# Nanobody design against a Sphingomonadales DUF559 domain-containing protein

Target sequence: MKRARYMRKNMTLPEVLLWQQIKGKKPKFRKQYPIGDYVVDFACTAARLLVEIDGKAHDMGDNPQRDIARQQLLEAKGWSVLRIPASEVLADPSAIAEGLLRKVSDQ

Starting nanobody (numbered sequentially, not by an antibody scheme): QVQLVESGGGLVQVGGSLRLSCVVSGSDGDIIVAGWYRQAPGKRREMVADIFVGGFTHYAGSVKGRFTISRDNAKKTSYLQMNNVKPEDTGVYYCRLFSRDSYWGQGTQVTVSS

The predicted pose of the binder on its target:
């Protein structure tokens, strides 16, 4: 018997660290936000900001063409897309979170 | 207290280049994000570029490939290099800083003329 498994059910370490800093704050962020055929790492709908954490996980291939097309689609729908290197989140997740929260508060 | 001083604004011809500077005086902690925003007459202030503490950058689609944000941590200065400017780049450019608090500069006018 085979159970279906969905991608993005478990967050990576950088995603967990960032989420722990932004969850419950205002403006509200949502994790693993579905949009079209994609699930983005975080979203602030009030600011129309999508956040992706770019990792060099061993199993993540570089697919720049697919990443470009995905970002262009999201931007065409009126979203701003911010890509944050996983290494930056790991180095100082509270600083990244503070920058995000302040950026989305000042609209 | 922290103060931001922009410089480098002025008149520039279409297709030309201009470099804006933002010098930070004072300190309330580490600079987490430095940025540039702009406001054209009758429009909302919009993000142009951000640079985060680790050096990664984020650009508005309208300036990607033409503008470059950078910073010099030793001089506590952020820069916006504006290349191949267009009439729609005309506006007041504000530097912005996120450290312990958030701060705005007073703005510098950029006018693109044909």

All structures and outcomes here come from computer predictions, and none has been measured in the laboratory.

## CDR2 and the base of CDR3

Is the binder predicted to bind better with D50S and F56Y? No, worse, so the starting design remains the incumbent, the best design so far. Binder D50 forms a salt bridge with target K103, and F56 rests against target I84, P85 and E88. Serine removes the charge and tyrosine adds a hydroxyl. The variant has no reliable pose, and either mutation could be responsible.

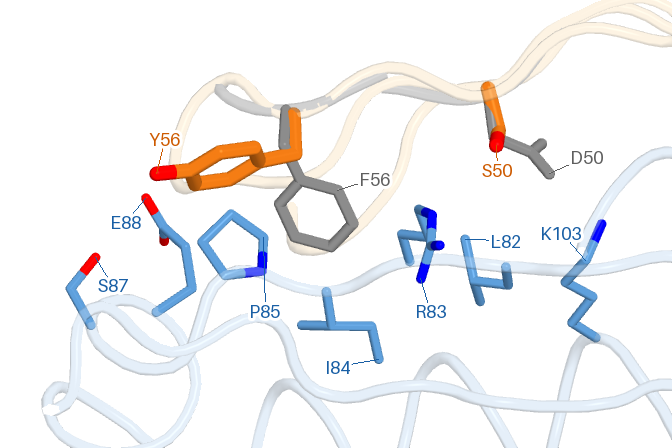
D50S and F56Y overlaid on the incumbent's pose near target I84, P85, E88 and K103, with old side chains gray, new ones orange and target residues blue. Each close-up shows one of several predicted models, with close polar atoms joined by dashes; the text counts only contacts that most of the models share.

Is predicted binding weaker or stronger with R96M? Weaker. Binder R96 pairs with target D106, and with methionine the model finds no convincing placement. Methionine is long but uncharged, so the lost attraction is a likely cause.

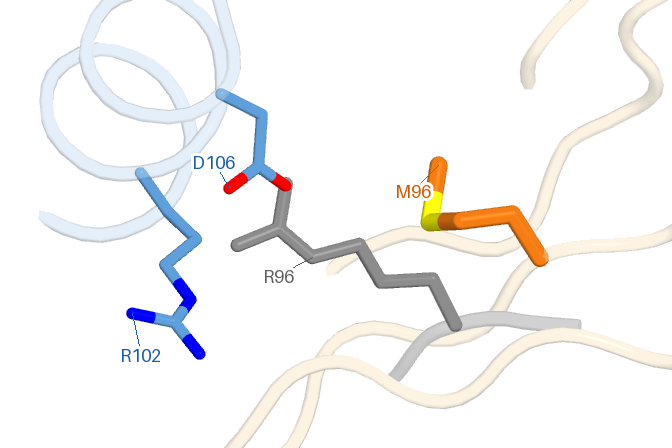
R96M with target R102 and D106.

Is the F56M version expected to be a better binder than the incumbent? No, a poorer one, and its pose is uncertain. Methionine keeps position 56 hydrophobic, which suggests that the surface at target I84 and P85 needs something more, perhaps a flat, rigid ring.

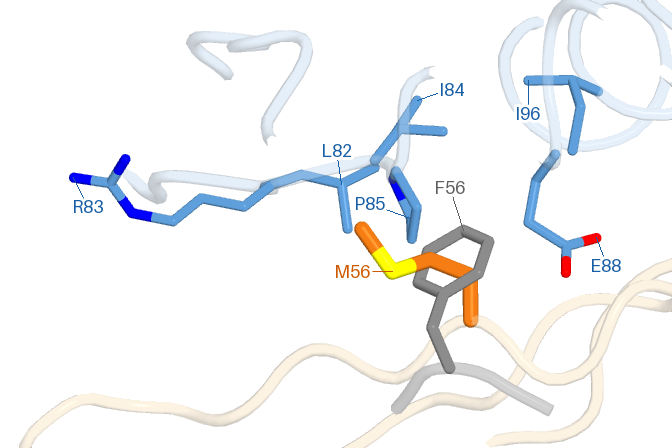
F56M with target I84, P85, E88 and I96.

Should the variant with F52V and F56Y keep, gain or lose binding? It is predicted to lose binding. Binder F52 lies against target L82, which the shorter valine may fail to reach. With no dependable pose, that effect cannot be separated from the tyrosine's.

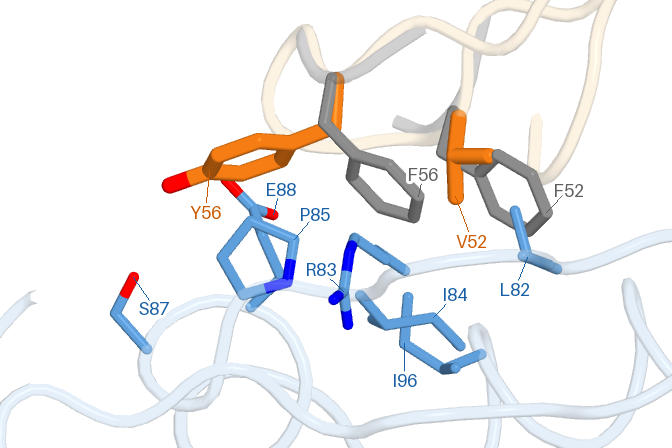
F52V and F56Y on the incumbent's pose, near target L82, I84 and P85.

Does F56Q improve modelled binding? No, it worsens it, and the binder cannot be placed with confidence. Glutamine offers a flexible, polar amide where a ring covered target I84 and P85, probably a poor match for those nonpolar side chains.

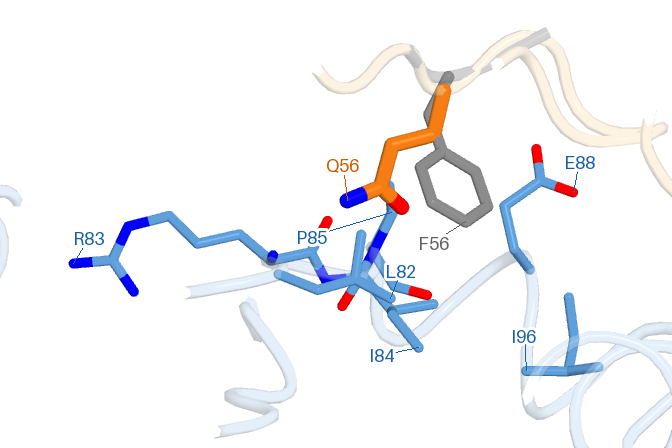
F56Q on the incumbent's pose, near target I84, P85 and E88.

Do F52L and F56L make predicted binding weaker or stronger? Weaker, with no clear pose. Two leucines replace the rings that touch target L82 and the I84–P85 patch. Both sites stay hydrophobic, so lost size or shape at one or both is a plausible cause.

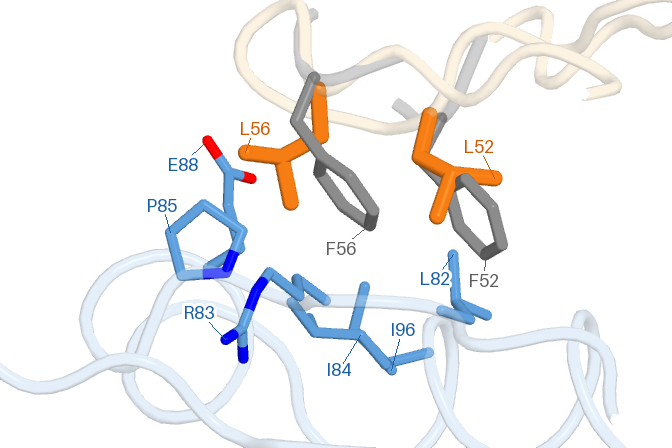
F52L and F56L on the incumbent's pose, near target L82, I84 and P85.

## Contacts across the three loops

Does D101E give a better predicted binder than the incumbent? No, they are on par, and the incumbent stays. Binder D101 only grazes target R102, and glutamate makes no lasting contact. An equal charge at the edge of the interface apparently changes little.

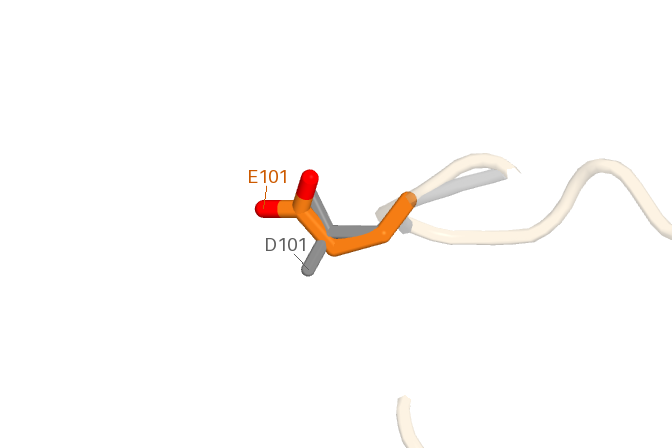
D101E, with the earlier binder overlaid on the new pose and no target residue near enough to draw.

With I32L and H58N, is the binder expected to keep, gain or lose binding? It is expected to gain a great deal, and this variant becomes the incumbent. Binder I32 touches target E98, while L32 also reaches G99. Binder N58 keeps the histidine's hydrogen bond to the target V81 backbone and its contact with L82, but no longer packs against V81.

Elsewhere, the backbone of binder G61 gains a hydrogen bond to target Q72, and binder K64 gains one to target Q71. The smaller residue at 58 may let the framework settle closer, though neither mutation is tested alone.

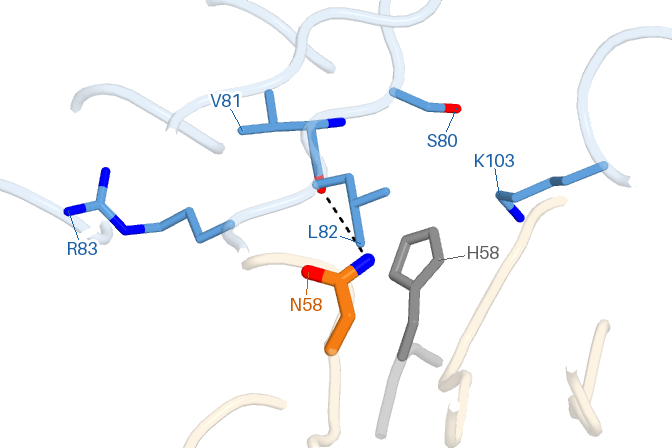
H58N with target V81, L82 and R83.

Is binding predicted to improve with D50R and F98E? No, it is far worse, and no trustworthy pose emerges. Arginine puts a positive charge where binder D50 pairs with target K103, inviting repulsion. Glutamate removes the ring that binder F98 lays against target R102 and K103. Either could be damaging.

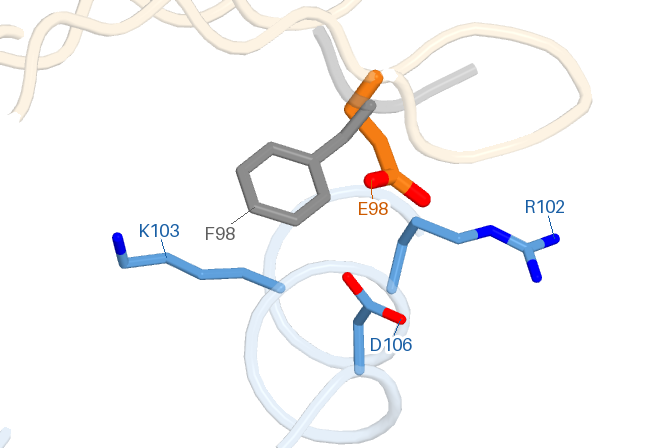
F98E on the incumbent's pose, near target R102, K103 and D106.

Weaker or stronger in the model: the binder with G54D and Y59I? Much weaker, with its placement unresolved. Binder G54 just brushes target E88, so aspartate could bring like charges together. Binder Y59 bonds to target Q71 through its backbone, which isoleucine also has, so any harm there may be indirect.

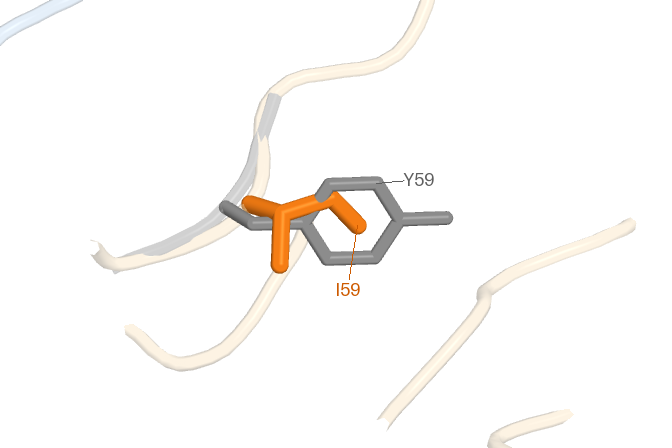
Y59I on the incumbent's pose, with no target residue near enough to draw.

## Facing the target's strand and C-terminal helix

Is the version with F56H and S102R expected to outdo the incumbent? No, it is a far poorer binder in the model and lacks a reliable pose. Binder F56, which now also touches target I96, becomes a smaller, more polar ring. Binder S102 hydrogen bonds to target D106, and arginine may be too bulky there despite its complementary charge. Their separate effects are unknown.

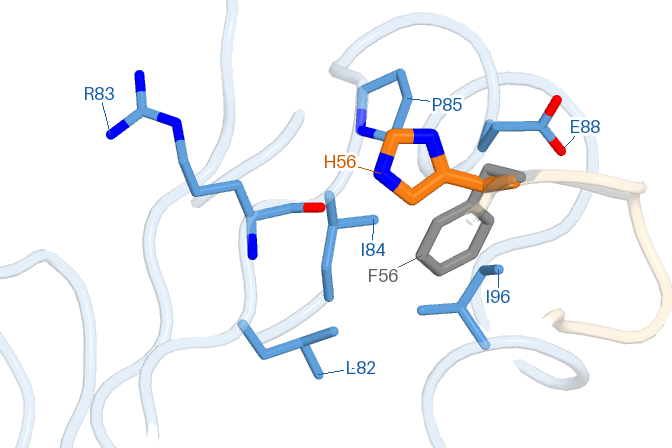
F56H on the incumbent's pose, near target I84, P85, E88 and I96.

Should L32E with N58I keep, gain or lose binding? The prediction is a large loss, with no convincing pose. Glutamate at binder position 32 would face target E98, another acid. Isoleucine at 58 has no side-chain group that can hydrogen bond to the target V81 backbone. Both are plausible liabilities.

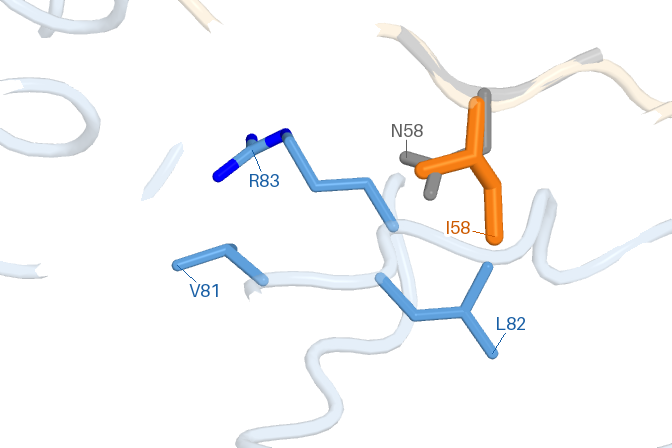
N58I on the incumbent's pose, near target V81, L82 and R83.

Do F98P and S99P help predicted binding? No, it becomes far worse, and the pose is uncertain. Binder F98 covers target R102 and K103, and the S99 backbone hydrogen bonds to target R102. Consecutive prolines remove the aromatic ring and two backbone NH groups, and probably reshape CDR3.

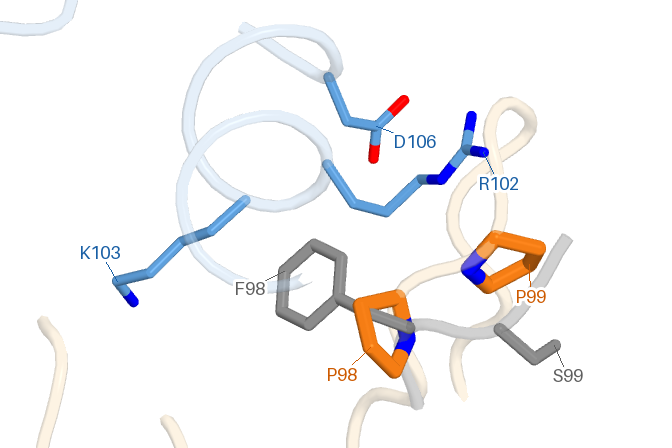
F98P and S99P on the incumbent's pose, near target R102, K103 and D106.

Is modelled binding weaker or stronger with R100G and D101G? Neither, so the incumbent stands. Binder G100 keeps the backbone hydrogen bond that R100 makes to target R102, and G101 only skims that residue. Binder N58 loses its bond to target V81 with no evident net cost. The two loop side chains seem dispensable when removed together.

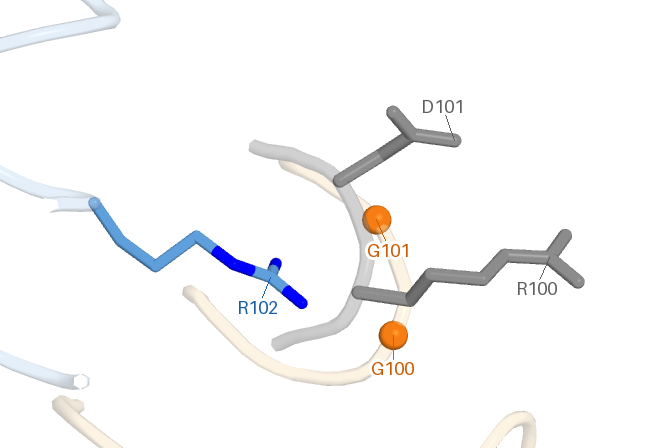
R100G and D101G with target R102.

Would F56N with N58F make a better predicted binder? No, a far poorer one that the model cannot place reliably. The swap puts a small amide against target I84, P85 and I96, and a bulky ring where binder N58 bonds to the target V81 backbone. Each site plausibly receives chemistry better suited to the other.

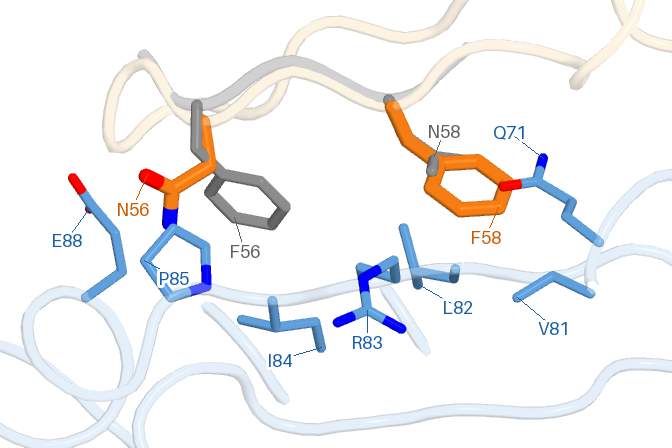
F56N and N58F on the incumbent's pose, near target V81, L82, I84 and P85.

Is R100D expected to keep, gain or lose binding? It is likely to lose binding. The backbone hydrogen bond from binder position 100 to target R102 survives, so the contacts do not explain the drop. Since the double-glycine variant holds its own, adding an acid may matter more than losing the arginine.

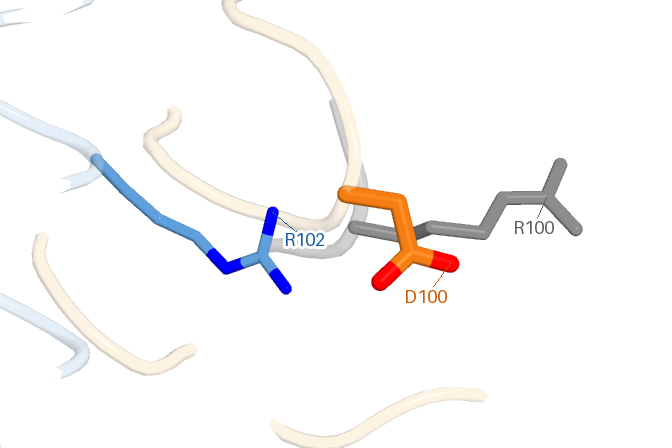
R100D with target R102.

## CDR1 and CDR2 along the target surface

Is the binder predicted to bind better with D30R and V33I? Yes, better, and this variant becomes the incumbent. Binder D30 has no lasting target contact, whereas R30 forms salt bridges with target D92 and E98. Binder I33 keeps valine's contact with target G99 and adds K103.

Meanwhile, binder F52 loses a contact with target G99, and binder N58 loses its bond to target V81. Better charge matching, fuller packing or both could outweigh those losses.

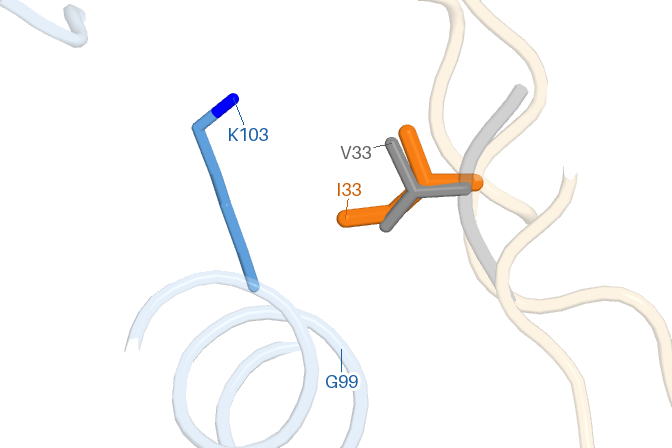
V33I with target G99 and K103.

Does F52W make predicted binding weaker or stronger? Stronger, so it joins the incumbent. Binder F52 rests on target L82, while tryptophan reaches L82, I96, G99 and L100, although binder I33 no longer touches target K103. The larger ring appears to fill a hydrophobic space between the target's strand and helix. This fits the earlier losses with valine and leucine, though both came with mutations at 56.

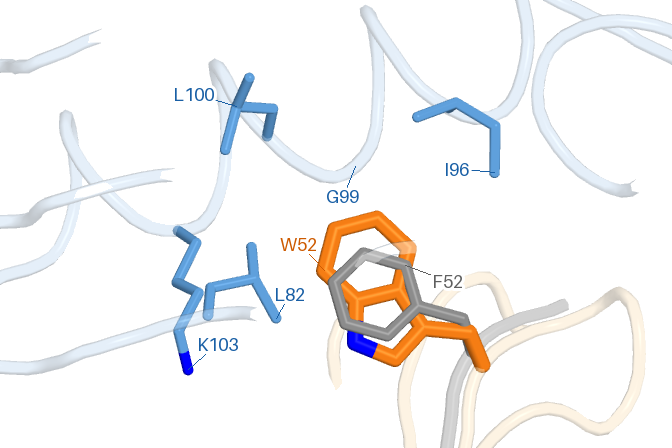
F52W with target L82, I96, G99 and L100.

Is the version with N58Q and D101G expected to beat the incumbent? No, it is predicted to be a poorer binder and is set aside. Binder N58 now touches target L82 and bonds to the R83 backbone. Q58 keeps both contacts and adds packing on R83, while position 101 still only grazes target R102.

Binder W52 gains contact with target K103, but binder R96 and S102 both lose hydrogen bonds to target D106. The longer glutamine may shift the binder, or glycine may loosen CDR3. The earlier tolerance of D101G alongside R100G hints at glutamine, without isolating it.

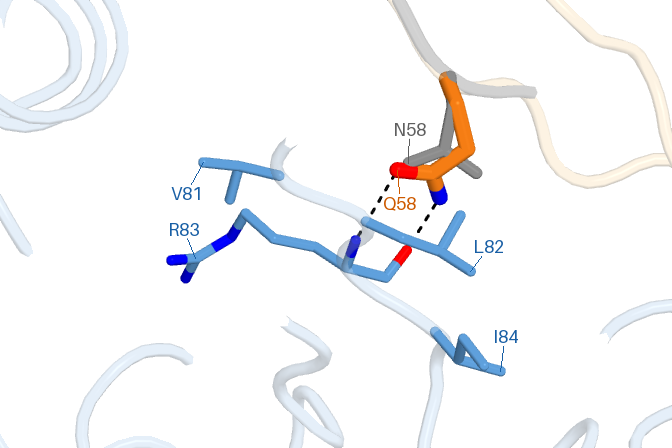
N58Q with target L82, R83 and I84.

## The whole interface

The best design overall carries D30R, I32L, V33I, F52W and H58N. It is predicted to bind far better than the starting nanobody, with a confidently modelled interface.

Final sequence: QVQLVESGGGLVQVGGSLRLSCVVSGSDGRILIAGWYRQAPGKRREMVADIWVGGFTNYAGSVKGRFTISRDNAKKTSYLQMNNVKPEDTGVYYCRLFSRDSYWGQGTQVTVSS

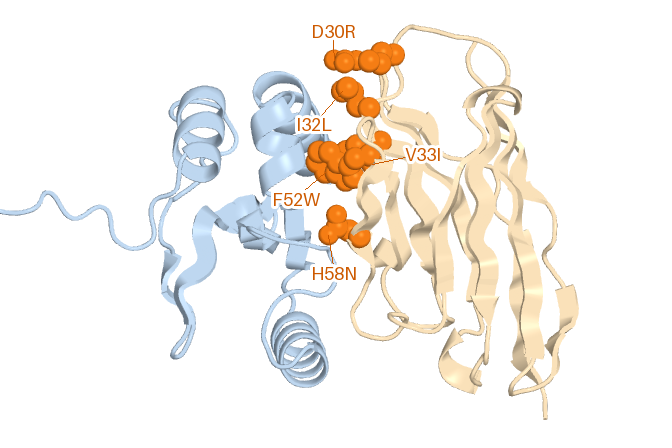
The final complex, with the target pale blue, the binder pale orange and side chains that differ from the start as orange spheres.

The predictions favor two aromatic anchors in CDR2: tryptophan at binder position 52, against target L82, I96, G99 and L100, and phenylalanine at 56, against target I84, P85, E88 and I96. Every variant that replaces F56 fares worse, including those with methionine or glutamine alone. At binder position 58, a compact amide seems to suit the backbone of the target strand, while binder Y59, G61 and K64 extend the hydrogen bonding to target Q71, Q72 and E75.

Along the target's C-terminal helix, the predictions favor keeping binder D50 opposite target K103, binder R96 and S102 near target D106, and the ring of binder F98 across target R102 and K103. Of these, only R96 is tested alone. In CDR1, aliphatic side chains at 32 and 33 meet target E98 and G99. Arginine at 30 belongs to a favored pair of mutations, though its salt bridges are not among the final contacts.

Binder positions 100 and 101 tolerate some change, but aspartate at 100 is disfavored. The paired mutations also caution against smaller residues at 52, larger or hydrophobic replacements for N58, prolines at 98 and 99, and charges that face their own kind on the target.